Researcher: The target is the anti-sigma factor antagonist from Mycobacterium sp.

Target sequence: MPPLTVSEDQVQDAVVVRVAGDLDAASADALRTGLRGALPGAAQQPSRLLVVDLTEVSYFGSAGLNAMLDCRDEAAAQHVTMTLVAKHPVVTRPIEVTGLGDVLPVHPTVAAALEGTGPPG

Starting minibinder: NILENILKNIKKNVEEVKKELDDKQRAKLDKILEIYYKKYDEAKKKDDKSVKETLIAMAIFVAAFLGSPEDALTLSRP

Folding the sequences together gives this model.
């Protein structure tokens, strides 16, 4: 039973990383590896957009949020915009409490993330 | 600074949470927060990674508290 799955997809001209399961201390390294691996592809797209889809995340601990912030810093260094997709308070509430929505924008769906941060035509 | 902004927002949310607590719950919250603030002060002497880790852990605790204060006070171990 894998505790976390991380898969990469391309939707339009954005790289989408889909995450499912528990984001905790045991799985944070797998998440970091998946996100870091997606950055070169995102940097090569016109949108320079990395969407991290957390819709299927069931637990979002401090290790997960730390991993997101680390990846956001790495993405910014490569001029890649990192955005999140989440609806469940298990993910959205920690981001609200930290005030990180300005640097880690959260959208309710992948479609919304692509529309809100998509490339100029 | 992103770390300073995180702390500022955590403190704002703590104040909102405290408005809804009775004196006993507030005392328990303050005890746990004191532990986190001590860890924050220690982390500042080490490096930014330690500060970030401490602040994020504090934020997760506060976020859980907003959902269910009783559960957060019972389950939290700073």
């Amino acid at each position: 039973m894998p505790p976390l799955t991380v898969s990469e997809d391309q939707v339009q001209d954005a790289v989408v990383v889909r995450v499912a399961g528990d984001l905790d201390a045991a799985s944070a390294d797998a998440l970091r590896t998946g996100l870091r691996g997606a950055l070169p592809g995102a940097a090569q797209q016109p949108s320079r957009l990395l969407v991290v889809d957390l819709t299927e995340v069931s637990y979002f601990g401090s290790a997960g949020l730390n991993a997101m912030l680390d990846c956001r810093d790495e993405a910014a260094a490569q001029h890649v915009t990192m955005t999140l997709v989440a609806k469940h308070p298990v993910v959205t509430r920690p981001i609200e409490v930290t005030g990180l929505g300005d640097v880690l924008p959260v959208h309710p769906t992948v479609a919304a993330a692509l529309e809100g941060t998509g490339p100029p035509g | 600074n992103i770390l300073e902004n995180i702390l500022k927002n955590i403190k704002k949310n703590v104040e909102e949470v405290k408005k809804e607590l009775d004196d006993k719950q507030r005392a328990k919250l303050d005890k746990i927060l004191e532990i986190y603030y001590k860890k924050y002060d220690e982390a500042k002497k080490k490096d930014d990674k330690s500060v970030k880790e401490t602040l994020i852990a504090m934020a997760i605790f506060v976020a859980a508290f907003l959902g269910s204060p009783e559960d957060a006070l019972t389950l939290s171990r700073p």

Every structure and outcome here reflects a computational prediction, not a laboratory measurement.

The first trial makes the binder mutations N5A in helix 1 and L66T in helix 3. What happens?

Modeller: They are predicted to be tolerated, with no clear gain, so the starting sequence remains the working design. Position 5 only grazes the target before and after. T66 lies against target R93 as leucine does, and the hydrogen bond it adds there brings no evident benefit.

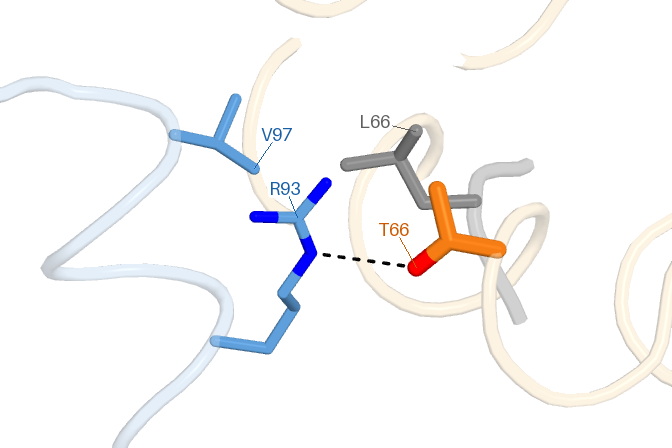
L66T beside target R93 and V97, with the old side chain gray, the new one orange and target residues blue. These views use one predicted model apiece and draw its polar contacts as dashes; the text follows the consensus of the predictions, so the two can differ.

Researcher: What about I6Y and N9L in helix 1, with E53S and I56V in helix 3?

Modeller: The set is expected to hurt badly and is dropped. Originally, I6 and N9 cover the target's T98 to L100 stretch, E53 brushes target N66, and I56 rests on target S62, L65, N66 and L69. The variant cannot be placed reliably, so disturbed packing is only a plausible cause.

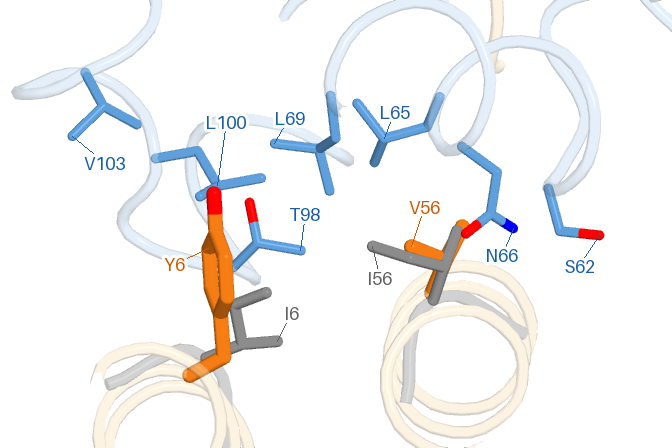
I56V and I6Y overlaid on the earlier pose, with target S62, L65, N66, L69, T98 and L100.

Researcher: And I56L, A57I, A63L and L66F, all in helix 3?

Modeller: They are predicted to be severely damaging and are discarded. In the working design, A57 skims target S62 beside I56, A63 meets target R93 and P94, and L66 also meets R93. Larger side chains may crowd this face, but the variant has no dependable pose to show it.

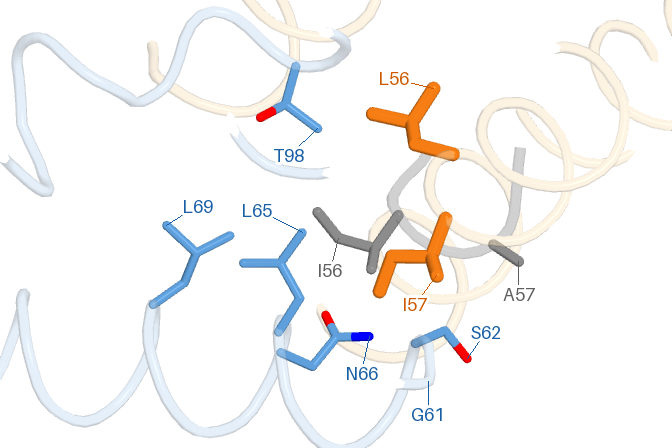
I56L and A57I overlaid on the earlier pose, near target G61, S62, L65, N66 and L69.

Researcher: How do I6P and E53D fare?

Modeller: They are predicted to destabilize the complex greatly, and neither is kept. No clear binding mode emerges. Proline lacks the backbone NH that a helix needs, so it may distort helix 1 where I6 meets target T98 and L100, though E53D could contribute.

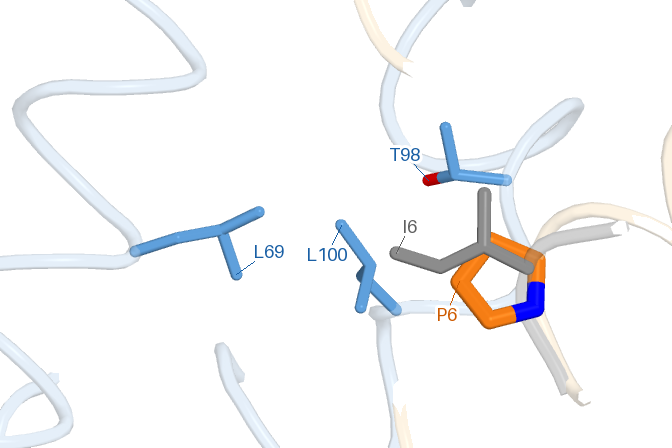
I6P overlaid on the earlier pose, with target L69, T98 and L100.

Researcher: What comes of N13H in helix 1 with A59G in helix 3?

Modeller: The modelled interaction gets stronger, and both enter the working design. H13 leans on target V97 as asparagine does, and position 59 still only grazes target V97 and T98. Binder A63 gains contact with V97, so losing a methyl group may let helix 3 settle closer, but neither mutation can be credited alone.

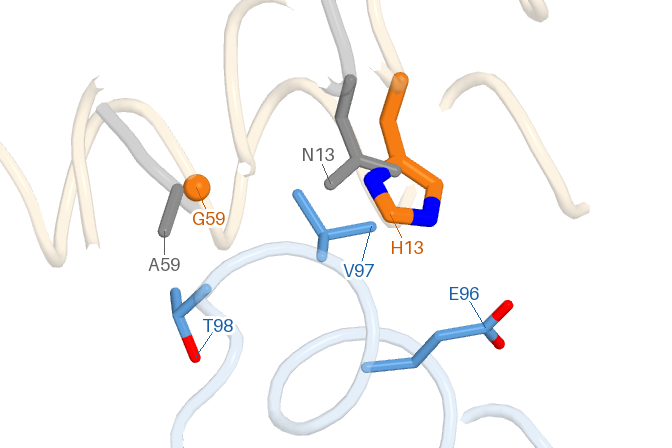
N13H and A59G with target E96, V97 and T98.

Researcher: What do I2H, E53L, G67F and R77L do together?

Modeller: They are expected to hurt greatly and are left out. Beforehand, I2 in helix 1 covers target L100, E53 and G67 in helix 3 skim target N66 and R93 respectively, and loop residue R77 forms a salt bridge with target D24 while lying against Y59. Leucine cannot keep that charge pair, but the variant's placement is too uncertain to assign blame.

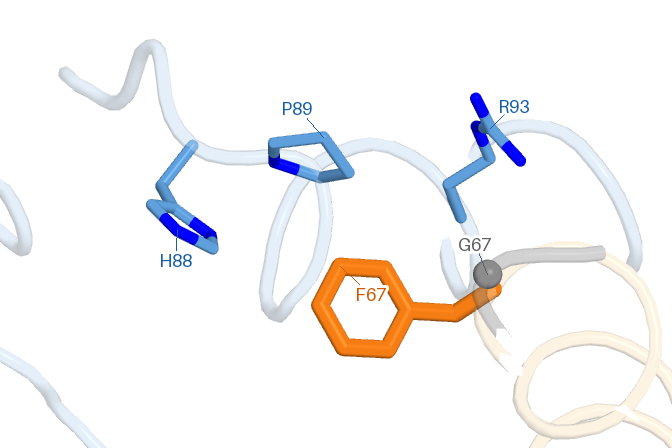
G67F with target H88, P89 and R93.

Researcher: Suppose the mutations are H13Y and G59L?

Modeller: That variant is predicted to bind far more weakly, so H13 and G59 stay. Both sit by target V97, where there may be too little room for bigger side chains. Without a trustworthy pose, that remains an inference.

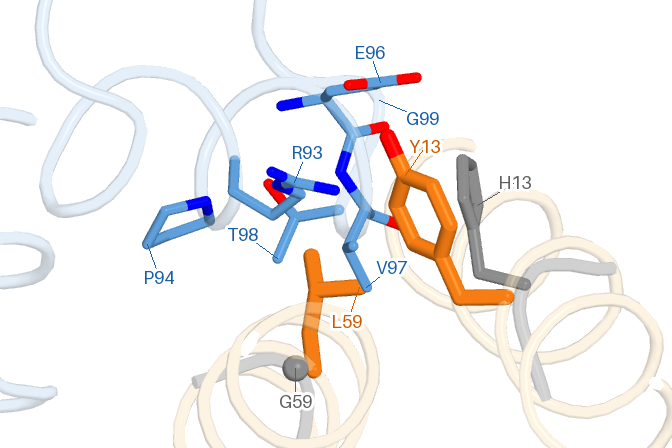
H13Y and G59L overlaid on the earlier pose, with target P94, E96, V97 and T98.

Researcher: And G59P paired with L66F?

Modeller: The pair is predicted to be very damaging and is set aside. G59 ordinarily lies near target V97 and T98, and L66 against target R93, but the new contacts cannot be read reliably. A proline in the middle of helix 3 could bend the surface that faces the target.

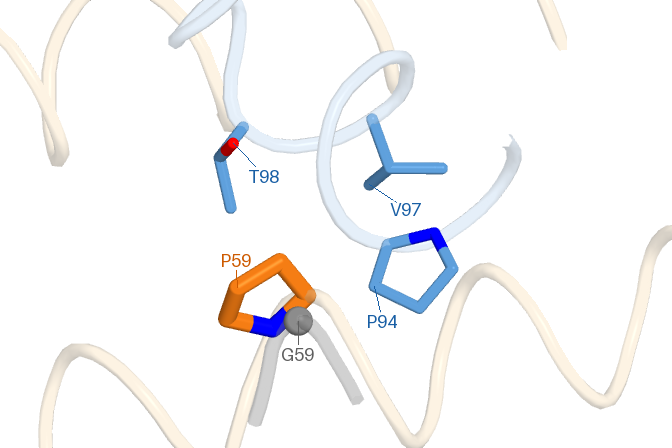
G59P beside target P94, V97 and T98.

Researcher: How does N9L do with P78A at the binder's C-terminus?

Modeller: The modelled interaction gets much weaker, and the working design is unchanged. N9 rests on target T98 and G99, whereas P78 has no lasting contact. The variant finds no convincing arrangement. Both trials containing N9L fare badly, which hints that asparagine suits this spot, though neither isolates it.

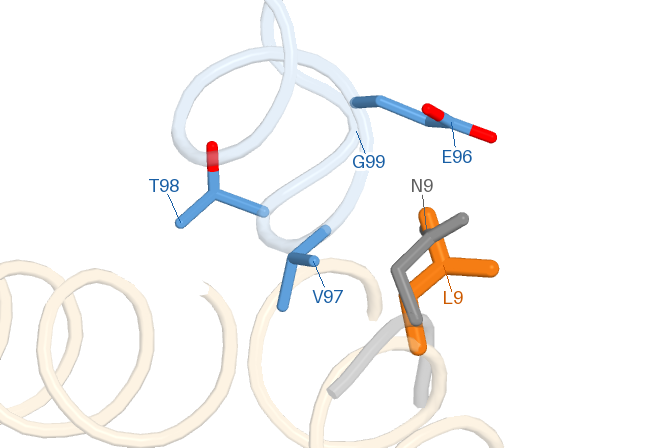
N9L with target E96, V97, T98 and G99.

Researcher: What happens with K49R and K52R in helix 3?

Modeller: They are predicted to stabilize the complex, and both are carried forward. K49 has no stable partner, but R49 forms a salt bridge with target D70, despite coming near the positive target R32. R52 keeps the lysine's salt bridge to D70, adds hydrogen bonds to the side chain and backbone of target N66, and lies against target L69. Arginine's broad guanidinium group can engage several partners at once, which probably explains a gain with no change in charge.

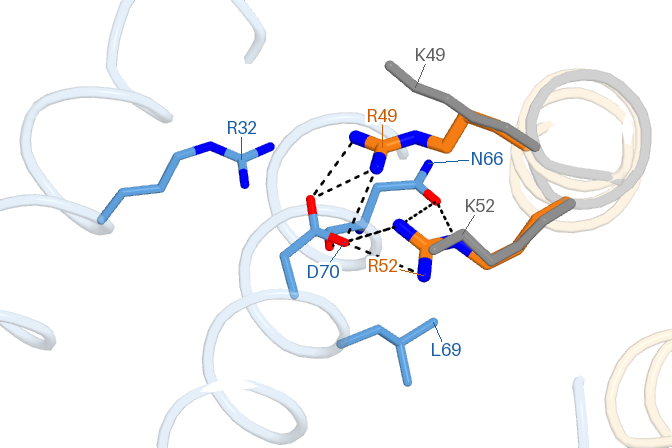
K52R and K49R with target R32, N66, L69 and D70.

Researcher: What about I6T and I10L in helix 1?

Modeller: They are expected to hurt and are not adopted. T6 keeps contact with target T98 and hydrogen bonds to its backbone, but gives up target L100. L10 presses on target V97 in place of a backbone hydrogen bond. Elsewhere, binder I2 shifts from target L100 to V103, and binder A63 loses V97. The new polar bond seems a poor trade for hydrophobic cover on L100.

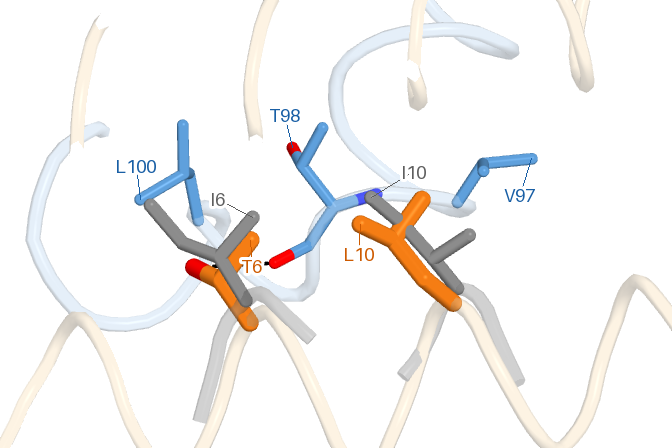
I6T and I10L with target V97, T98 and L100.

Researcher: And I56Q together with P78F?

Modeller: This variant is predicted to bind much more weakly and is rejected. P78 only brushes target D24, Y59 and G61, while I56 sits against a patch that includes target L65 and L69. A polar amide probably suits those leucines poorly, although there is no reliable pose and P78F may share the blame.

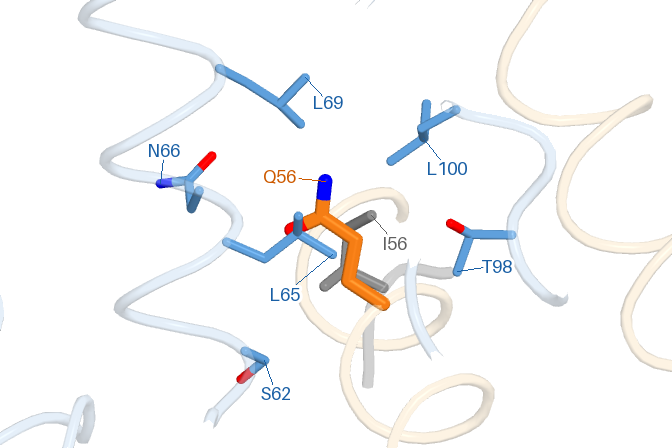
I56Q among target S62, L65, N66, L69, T98 and L100.

Researcher: What follows from N5S with R52K?

Modeller: The modelled interaction gets weaker, so N5 and R52 remain. Position 5 skims target T98 either way. K52 retains the salt bridge to target D70 but loses the hydrogen bonds to target N66 and the contact with L69. That suggests arginine contributes more here than its charge.

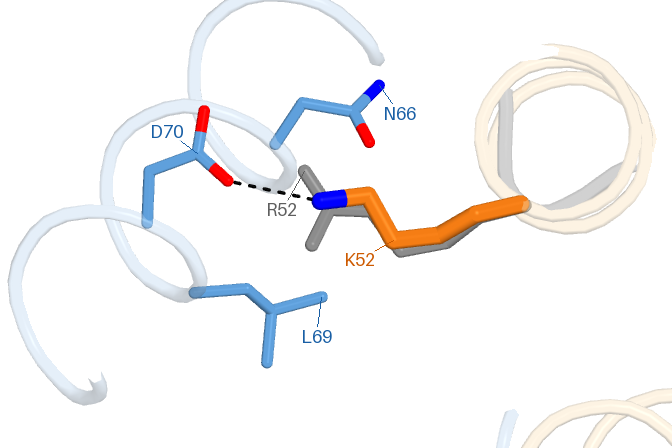
R52K with target N66, L69 and D70.

Researcher: How do I60V and L66F in helix 3 compare with the working design?

Modeller: They are predicted to be tolerated but make little difference, and are not kept. V60 stays on target G61 and S62 and no longer reaches P94, while F66 adds target V97 to the R93 contact. Phenylalanine can evidently fit here, so the earlier losses involving L66F probably owe more to the accompanying mutations.

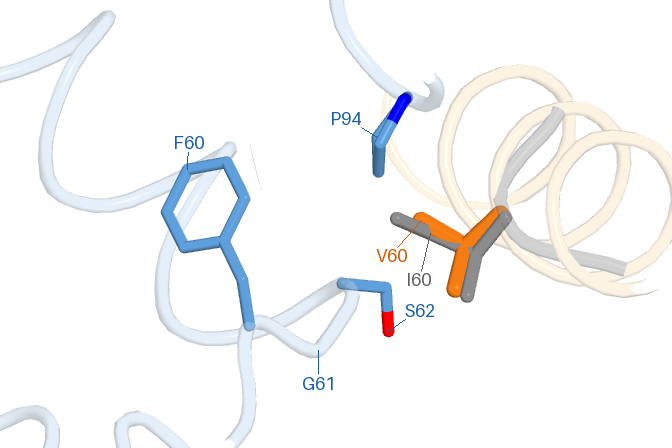
I60V with target F60, G61, S62 and P94.

Researcher: What if I60V comes with I2F, E34A and L66K?

Modeller: That combination is predicted to be advantageous, and all four join the working design. F2 spans target L100 and V103, where isoleucine reaches only L100. Position 34, in helix 2, has no lasting target contact in either form. V60 again gives up target P94, K66 lies along target R93 as leucine does, and binder H13 gains a hydrogen bond to the backbone of target E96. The aromatic ring's wider hydrophobic cover is a plausible reason, but no variant tests it alone.

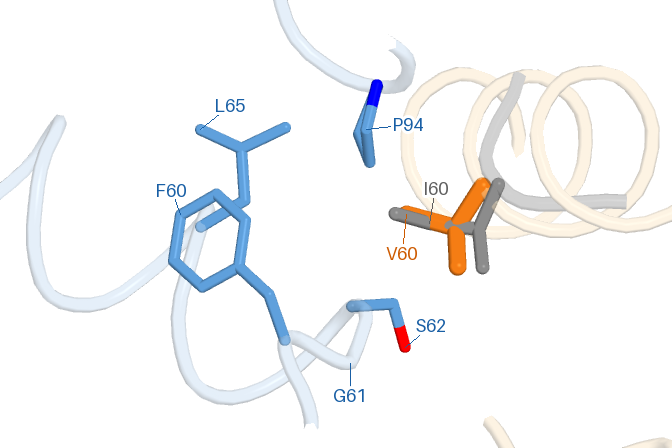
I60V with target F60, G61, S62, L65 and P94.

Researcher: And E20S in helix 1 with E53K in helix 3?

Modeller: The modelled interaction stays about the same, and so does the working design. Neither residue at position 20 engages the target, and position 53 just skims target N66 with either charge. Both appear peripheral.

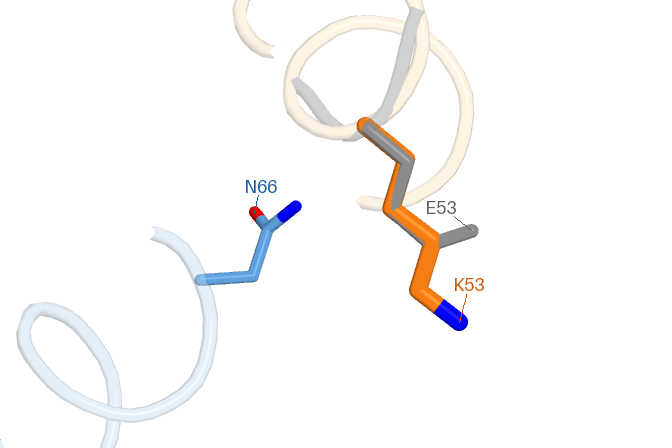
E53K beside target N66.

Researcher: What is the effect of F2S, N5D, I56G and R77K?

Modeller: They are predicted to destabilize the complex and are dropped. S2 loses target L100 and V103, D5 loses a faint contact with target T98, and G56 merely grazes target S62 and L65. K77, though still positive, holds neither target D24 nor Y59. Binder N9 gains hydrogen bonds to the backbone of target E96 and V97, and binder I10 settles against V97, but these apparently cannot offset so many losses.

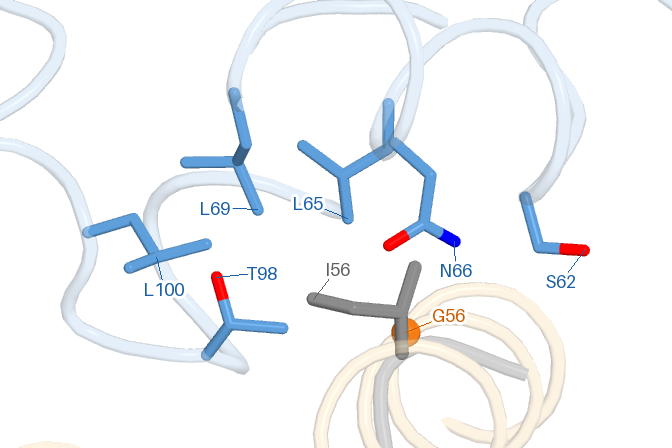
I56G with target S62, L65, N66, L69, T98 and L100.

Researcher: How about I56F with A63F?

Modeller: They are predicted to be strongly damaging, and neither is retained. F56 adds target L100 to isoleucine's contacts, and F63 keeps target R93 and P94 while trading V97 for V90. Binder F2, L75 and P78 also gain contacts. However, binder H13 loses its hold on target E96, and binder R52 its hydrogen bond to the backbone of target N66. The rings may wedge the helices out of position, though the contacts alone do not explain so large a decline.

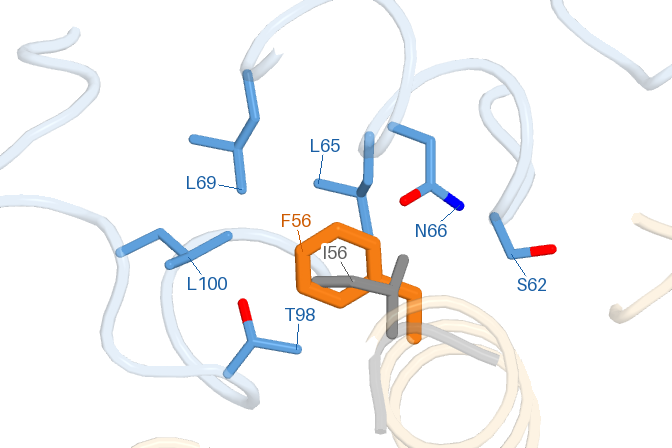
I56F with target S62, L65, N66, L69, T98 and L100.

Researcher: Which design comes out best overall?

Modeller: The one carrying I2F, N13H, E34A, K49R, K52R, A59G, I60V and L66K. It is predicted to bind far more tightly than the start, with a confidently modelled interface.

Final sequence: NFLENILKNIKKHVEEVKKELDDKQRAKLDKILAIYYKKYDEAKKKDDRSVRETLIAMGVFVAAFKGSPEDALTLSRP

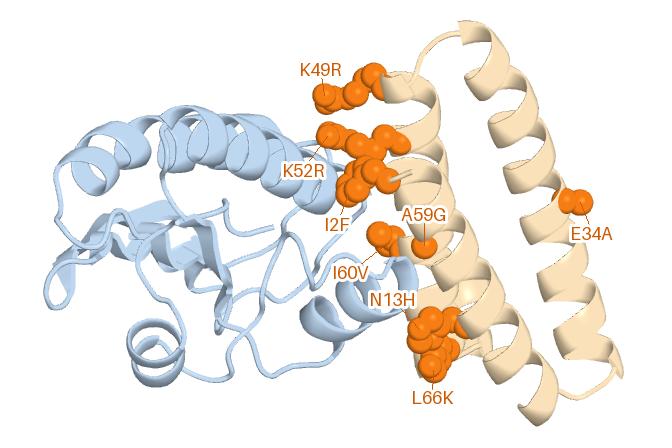
The final complex, with the target pale blue, the binder pale orange and side chains that differ from the start as orange spheres.

Researcher: What does this target want from a binder?

Modeller: The predictions favor a close-fitting hydrophobic centre with polar anchors around it. On helix 3, that means isoleucine at 56 against target L65 and L69, valine or isoleucine at 60 over target G61 and S62, and V62 with small residues at 59 and 63 near target V97. On helix 1, hydrophobic F2 and I6 cover target L100, while N9, I10 and H13 follow the target's E96 to G99 stretch.

At the edges, they favor arginines at 49 and 52 for target D70, with R52 also bonding to target N66, and at 77 for target D24 and Y59. Binder positions 5, 20, 53 and 66 appear more forgiving. The predictions argue against prolines within the contact helices, polar replacements at 2, 6 or 56, and extra bulk at 56, 59 or 63, although each of these lessons comes from mutations made in combination.